# Fitting a minibinder to the strand edge of a GNAT domain

An exposed β-strand offers backbone amides and carbonyls that water already satisfies. To profit from them, a binder has to replace that water with well-aligned hydrogen bonds while fitting its side chains against the mixed nonpolar and charged surface nearby. That is the problem posed by this site on an acetyltransferase (GNAT) domain from Gammaproteobacteria, and the binder facing it is a 91-residue minibinder. All structures and binding changes described here are a computational model's predictions, not experimental observations.

Target sequence: MELRGSRIKLSPFDSSDRQLFIEISMCPIMMEHVYEPLTYQEAVAAFELKSQSWQFESDHWLSFGIEDISSGEKLGSIGLKVINHKARIAEVGYMIKQSAQGRGIAGEALTLIKQFGYRKYKPPFCSSSEVSYLKFPHSFTAQAPILTAGPA

Starting binder: MDIEQVIPLLMKEIKEIVRRAPDSADVELAIDGVGYRVRIAKASQDGDRVVYVVAARKISAPEDDLDNTLEFQFIKTGGRILPRLVLMLNQ

In the starting model, the binder's fifth strand and the following loop pair with a target strand: binder Leu85, Leu87 and Leu89 make backbone hydrogen bonds with target Val92, Ala90 and Arg88, respectively. The start of the binder's first helix sits by target Gly102 and Ala106, and the loop before its fourth strand meets the target helix carrying Lys114 and Tyr118. Each variant is made from the current lead, initially this design, and compared with it.

## The paired strand and its surroundings

The first variant has glutamate in place of Arg84 and valine in place of Leu85, both in the binder's fifth strand, and computed binding goes down sharply. In the lead, Arg84 forms a salt bridge with target Glu91, and Leu85 rests against target Val92. The variant cannot be placed reliably, so its contacts are unknown. Glutamate would turn a charge attraction into a repulsion, and the shorter valine may fill the space less well; either could contribute.

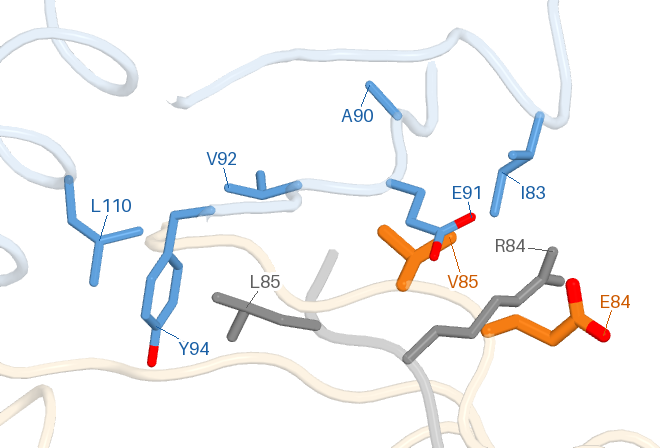
Valine in place of Leu85 and glutamate in place of Arg84, laid onto the earlier pose, with old side chains gray, new ones orange and target residues, including Glu91, Val92 and Leu110, blue. Only one of the repeated predictions is pictured each time, with dashes for its possible hydrogen bonds; the text goes by what most predictions agree on, which may be fewer bonds.

With glutamine in place of Glu4 in the first helix and glycine in place of Glu71 in the fourth strand, predicted affinity is lower. Glu4 hydrogen-bonds to the backbone of target Gly102 and Ala106, near the start of a helix, where a negative charge is generally welcome. Gln4 still lies against target Tyr94 and Ala106 but lacks those bonds. Gly71 gives up the glutamate's packing on target Tyr133, and the binder shifts. Both losses are plausible causes.

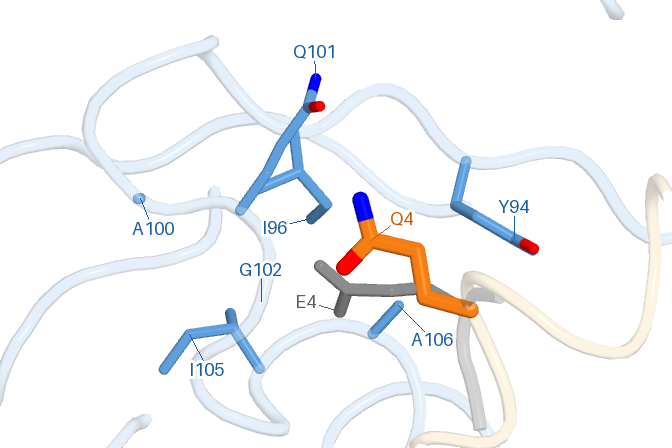
Glutamine in place of Glu4, with target Tyr94, Ile96, Gln101, Gly102 and Ala106.

Glutamate in place of Ala25 in the first strand, together with lysine in place of Gln73 in the fourth, is predicted to be strongly deleterious. Ala25 has no consistent contact with the target, and Gln73 only grazes target Ile83 and Ile89. No dependable arrangement emerges for the variant, and such sparse original contacts do not explain why.

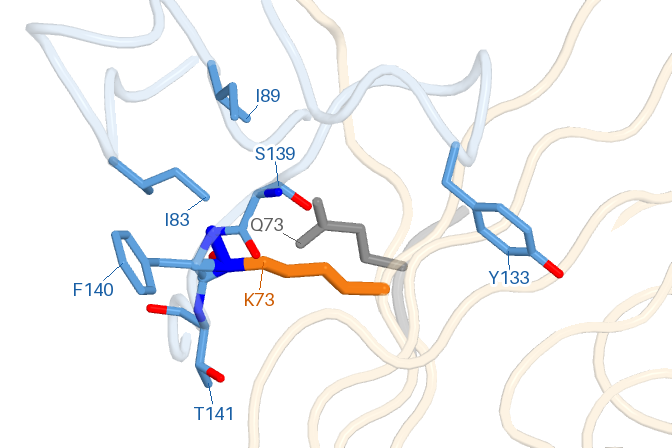
Lysine in place of Gln73, with target Ile83, Ile89, Tyr133 and Phe140.

Next come arginine in place of Glu13 in the first helix and isoleucine in place of Ala41 in the second strand, a pair predicted to be neutral. The binder moves, but neither position engages the target steadily before or after, which may be why a charge reversal and added bulk are tolerated. The starting design remains the current lead.

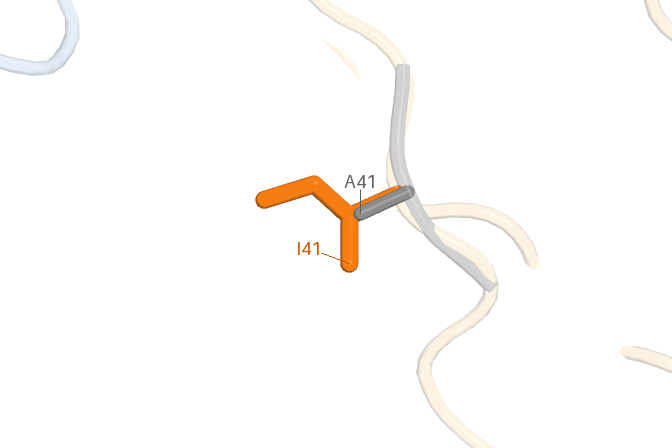
Isoleucine in place of Ala41, with the old binder laid onto the new pose and no target residue close enough to draw.

Alanine in place of Glu13 and arginine in place of Glu71 send computed binding down. Position 13 again stays clear of the target. Arg71 does not keep the glutamate's contact with target Tyr133, and in the shifted complex binder Leu66 leaves target Tyr118, although binder Pro8 gains target His33. The contacts point toward position 71, without isolating it.

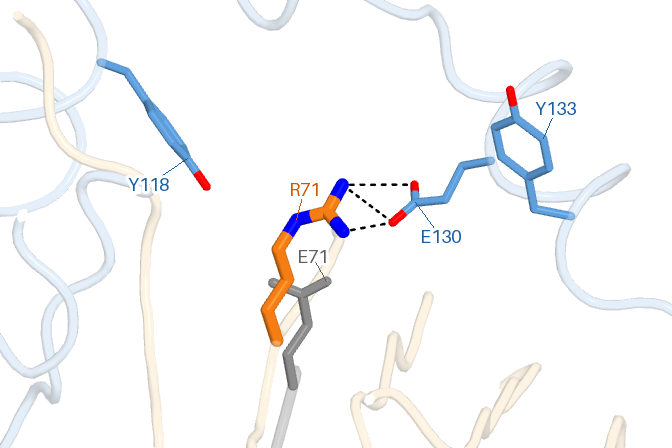
Arginine in place of Glu71, with target Tyr118, Glu130 and Tyr133.

Glycine in place of Glu71 returns, now with phenylalanine in place of Leu89 just beyond the fifth strand, and predicted affinity is lower. Phe89 keeps the backbone pairing with target Arg88, but trades the leucine's partners, target Phe56 and Ala90, for Arg88, Gly117, Tyr118 and Tyr121. Gly71 again loses target Tyr133. That loss recurs in the other position 71 variants so far, so the ring's own effect is uncertain.

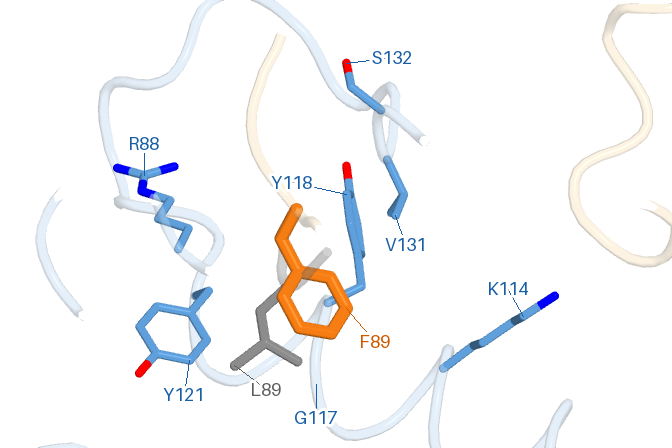
Phenylalanine in place of Leu89, with target Arg88, Gly117, Tyr118 and Tyr121.

For tyrosine in place of Leu29 in the first strand and tyrosine in place of Leu85, computed binding goes down steeply. The model finds no trustworthy placement. Leu85 normally sits against target Val92, where a larger, polar-tipped ring might disturb the strand pairing. Leu29 has no lasting target contact, so any effect there might act through the binder's own fold.

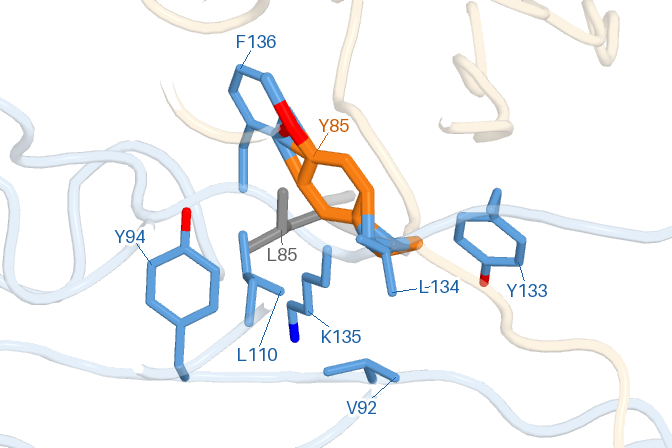
Tyrosine in place of Leu85, with target Val92, Tyr94 and Leu110.

## The loop against the target helix, and the adjoining sheet

Glutamine in place of Arg39 in the second strand and leucine in place of Asp67, in the loop before the fourth, are together predicted to be beneficial. Position 39 only brushes target Phe136 in either form. Asp67 hardly reaches target Thr111 and Lys114, whereas Leu67 settles onto target Gly107 and Leu110. As the binder adjusts, its Leu66 also gains packing against target Lys114 and Gln115. A glycine leaves room on a helix surface, and covering that spot with a nonpolar side chain is the likelier source of the gain, though the changes are not separated. This variant becomes the current lead.

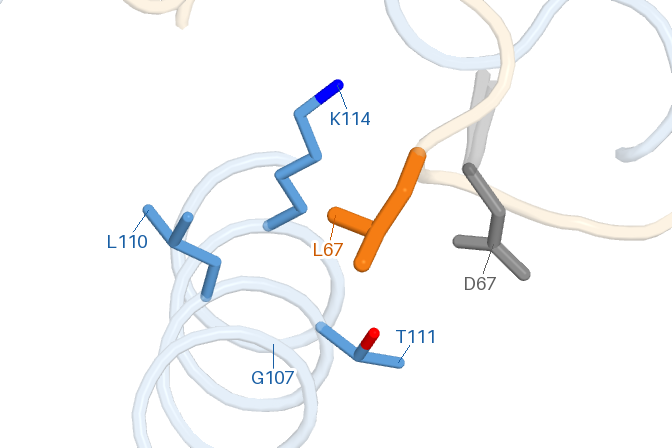
Leucine in place of Asp67, with the old binder laid onto the new pose beside target Gly107, Leu110, Thr111 and Lys114.

On that background, glutamine in place of Glu4 and isoleucine in place of Leu66 give lower predicted affinity. Once more, Gln4 packs but forfeits the hydrogen bonds to the backbone of target Gly102 and Ala106. Ile66 keeps only a glancing contact with target Lys114, losing the leucine's backbone hydrogen bond to it and the packing on target Lys114 and Gln115. Branching close to the backbone may suit this loop poorly.

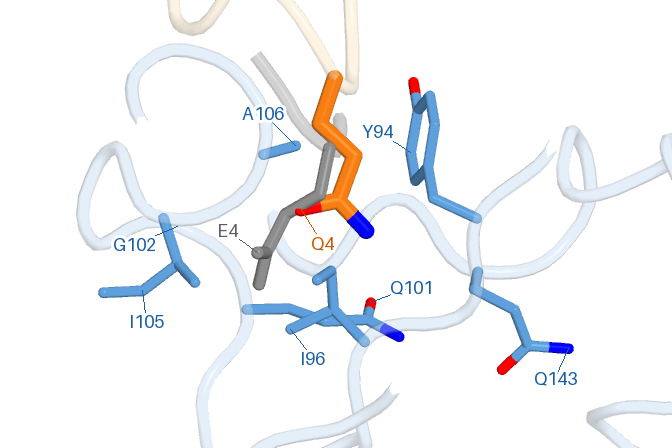
Glutamine in place of Glu4, shown among target Tyr94, Gln101, Gly102, Ile105 and Ala106.

With proline in place of Glu28 in the first strand and alanine in place of Glu71, computed binding goes down. In the current lead, Glu71 lies against target Tyr133 and Leu134 and hydrogen-bonds to the latter's backbone. Alanine cannot make that bond and scarcely reaches Leu134. Contacts with target Lys114 also pass from binder Leu66 to Leu67. Position 28 has no steady partner in either complex, but proline lacks an amide hydrogen and could disturb its strand.

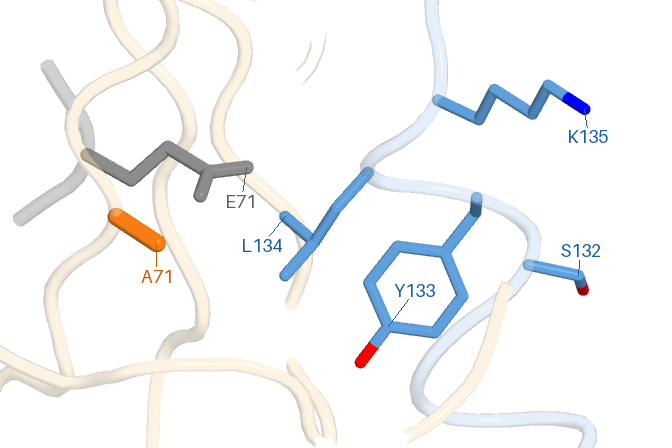
Alanine in place of Glu71, with target Ser132, Tyr133, Leu134 and Lys135.

## The fifth strand and the tail

Isoleucine in place of Asp26 in the first strand, combined with phenylalanine in place of Val86 in the fifth, makes predicted affinity much lower. Asp26 has no regular target contact, while Val86 nestles against target Ile89 and Ala90 in the middle of the paired segment. The variant's position is unresolved, so it is only an inference that the ring crowds the strands apart.

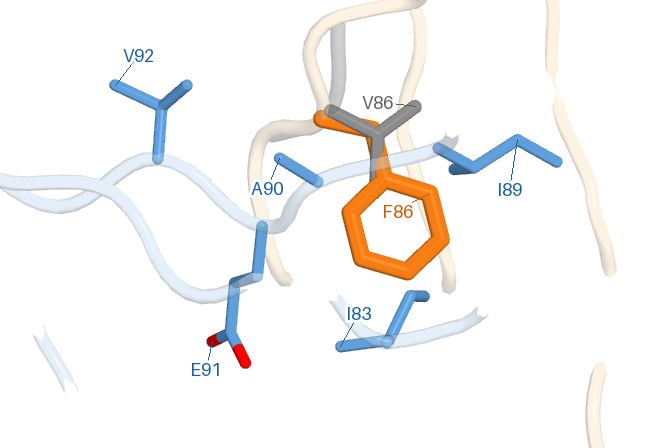
Phenylalanine in place of Val86, with target Ile83, Ile89, Ala90 and Glu91.

With arginine in place of Ser24 in the first strand and glycine in place of Asn90 in the tail, computed binding goes up. Neither residue at position 24 holds a target contact here. Asn90 leans on target Tyr121 and Pro123, whereas Gly90 uses its backbone to hydrogen-bond with target Arg88 and Gly117. Binder Leu87 also gains packing on target Val92. Glycine can adopt backbone angles that other residues find costly, which may let the tail fit more closely. Both changes pass into the current lead.

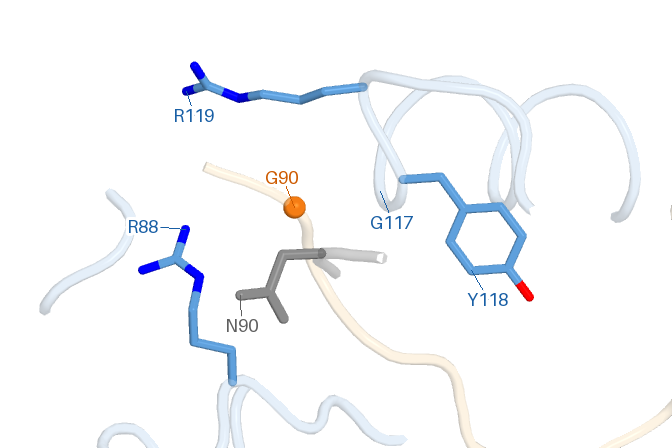
Glycine in place of Asn90, with the old binder laid onto the new pose near target Arg88, Gly117, Tyr118 and Arg119.

Asparagine in place of Asp26 and phenylalanine in place of Met88, in the fifth strand, give higher predicted affinity. Position 26 remains out of steady contact. Met88 skims several target residues, while Phe88 packs against target Ile89, perhaps because a rigid ring offers a better-defined surface than a flexible chain. The complex also rearranges around target Tyr118, which gains a hydrogen bond with binder Glu71 and packing from binder Leu87 and Leu89. In exchange, Leu87 leaves target Ile113, and Leu89 leaves target Phe56 and Ala90. The benefit may lie partly in this resettling, and the variant becomes the current lead.

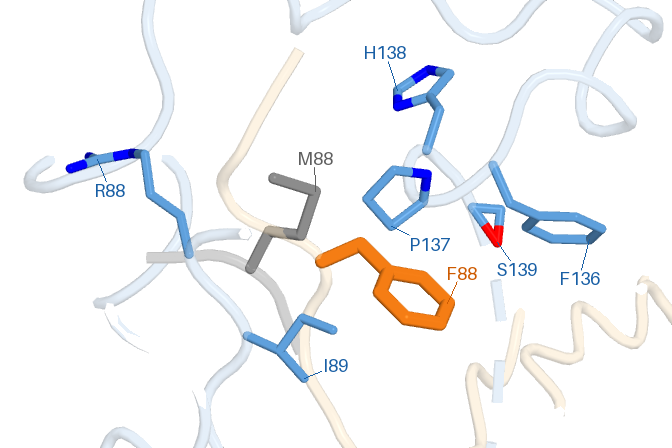
Phenylalanine in place of Met88, with the old binder laid onto the new pose beside target Arg88, Ile89, Phe136 and Pro137.

## Side chains across the binder's sheet

Aspartate in place of Glu63, in a loop, and methionine in place of Leu85 are predicted to be strongly deleterious. Position 63 has no stable target contact either way. Met85 preserves the backbone bond to target Val92 and the packing on target Val92 and Leu110, and also reaches target Tyr94. Farther along, however, binder Leu87 loses target Leu80, and binder Leu89 and Gly90 lose hydrogen bonding to target Arg88. The longer side chain may gain its local contact at the cost of displacing the rest of the strand.

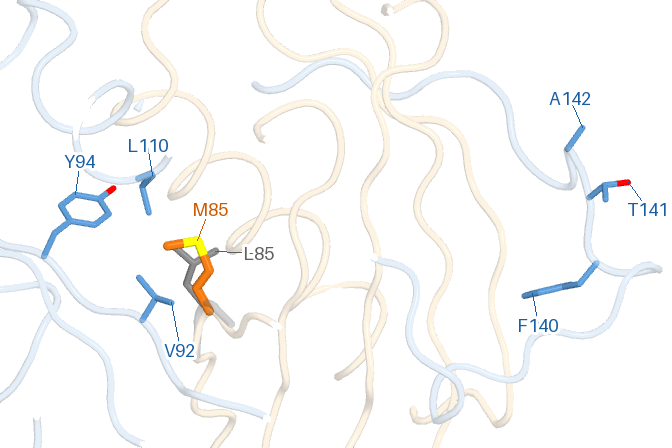
Methionine in place of Leu85, with target Val92, Tyr94, Leu110 and Phe140.

The third strand then takes tryptophan in place of Val53 and tryptophan in place of Arg57, and computed binding goes down markedly. Val53 rests on target Phe136, whereas Trp53 meets target Phe140. Arg57 lightly touches target Val131 and Tyr133, whereas Trp57 lies against target Lys135. Binder Leu87 again loses target Leu80, and the tail's hydrogen bonds to target Arg88 are partly lost and rearranged. Accommodating the large rings plausibly compromises the fit along the paired strand.

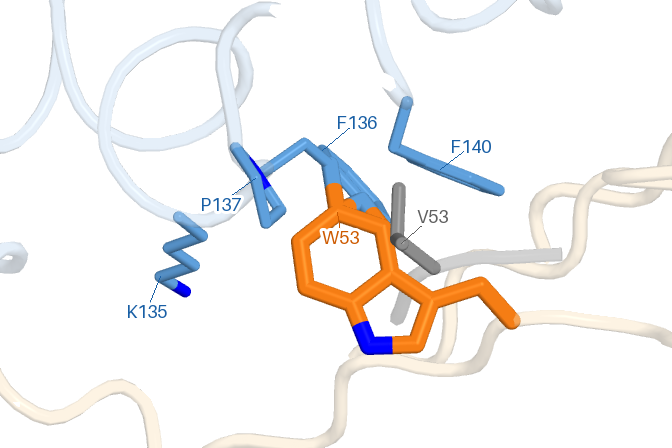
Tryptophan in place of Val53, with target Lys135, Phe136, Pro137 and Phe140.

Serine in place of Arg24, a reversion, comes with proline in place of Phe88, and predicted affinity is far lower. In the current lead Arg24 contacts target Leu134; Ser24 meets target Phe140 instead. Pro88 exchanges target Ile89 for Tyr118, Tyr121 and Tyr133, while binder Glu71, Leu87 and Leu89 all lose their hold on target Tyr118. New packing elsewhere, including by the first helix, does not compensate. Proline's restricted backbone probably distorts the strand, although the reversion may contribute.

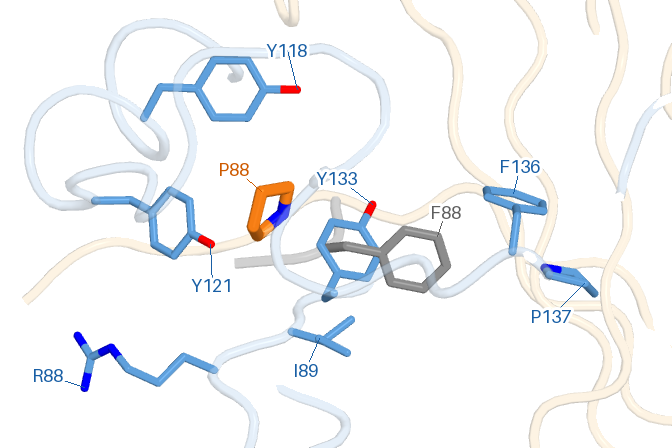
Proline in place of Phe88, with target Ile89, Tyr118, Tyr121 and Tyr133.

Threonine in place of Ile3 in the first helix, along with tryptophan in place of Leu85, is predicted to be highly deleterious. No convincing complex is obtained. In the lead, Ile3 makes only slight contact with target Ala106 and Gly107, while Leu85 fits against target Val92 and Leu110. An indole is probably too bulky there, consistent with the poor showing of every variant that replaces this leucine.

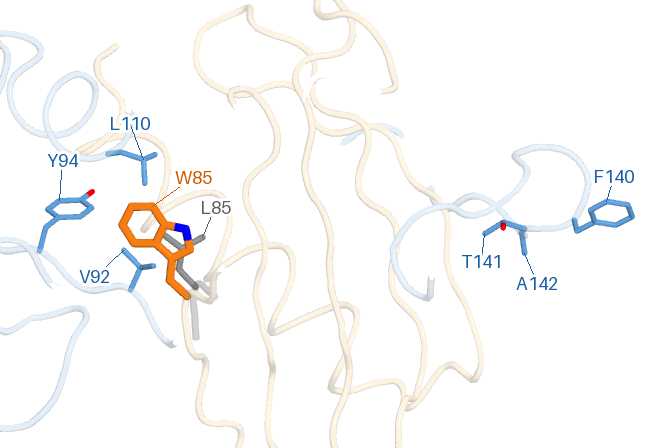
Tryptophan in place of Leu85, with target Val92, Tyr94, Leu110 and Phe140.

## The interface as a whole

The best design carries Arg24, Asn26, Gln39, Leu67, Phe88 and Gly90. Its predicted affinity is much higher than that of the starting binder, and its interface is modelled with confidence.

Final binder: MDIEQVIPLLMKEIKEIVRRAPDRANVELAIDGVGYRVQIAKASQDGDRVVYVVAARKISAPEDDLLNTLEFQFIKTGGRILPRLVLFLGQ

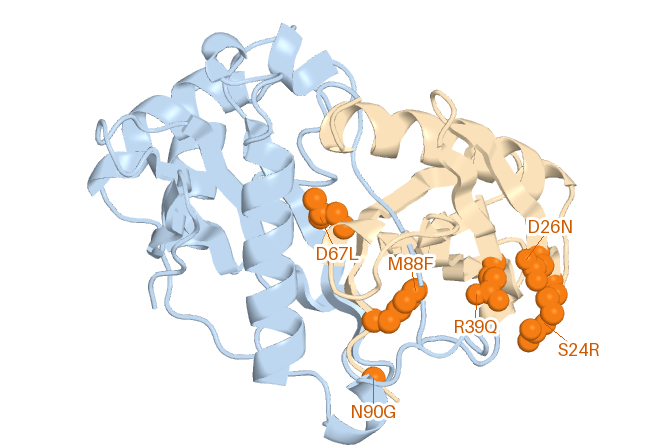
The whole final complex, with the target pale blue, the binder pale orange and side chains that differ from the start shown as orange spheres.

Because the changes come in pairs, preferences at single positions remain inferences. Above all, the predictions favor undisturbed backbone pairing with target Arg88, Ala90 and Val92. Along that stretch of the binder they favor leucine at 85, where shape seems to matter, since variants with smaller, longer and aromatic replacements all fare far worse. Beside it belong a compact valine at 86, a leucine at 87 reaching target Leu80 and Tyr118, phenylalanine at 88 against target Ile89, and leucine at 89 followed by a flexible glycine.

Around this core, the predictions favor leucines at binder positions 66 and 67 against the target helix, glutamate at 4 to hydrogen-bond with the backbone of target Gly102, and glutamate at 71 to reach target Tyr118. Small nonpolar binder residues, Ala41, Val53 and Ala55, provide a seat for target Phe136. The changes to avoid, on this computed evidence, are proline within the paired strand, large rings at binder positions 53, 85 or 86, a negative charge facing target Glu91, and the loss of either interface glutamate.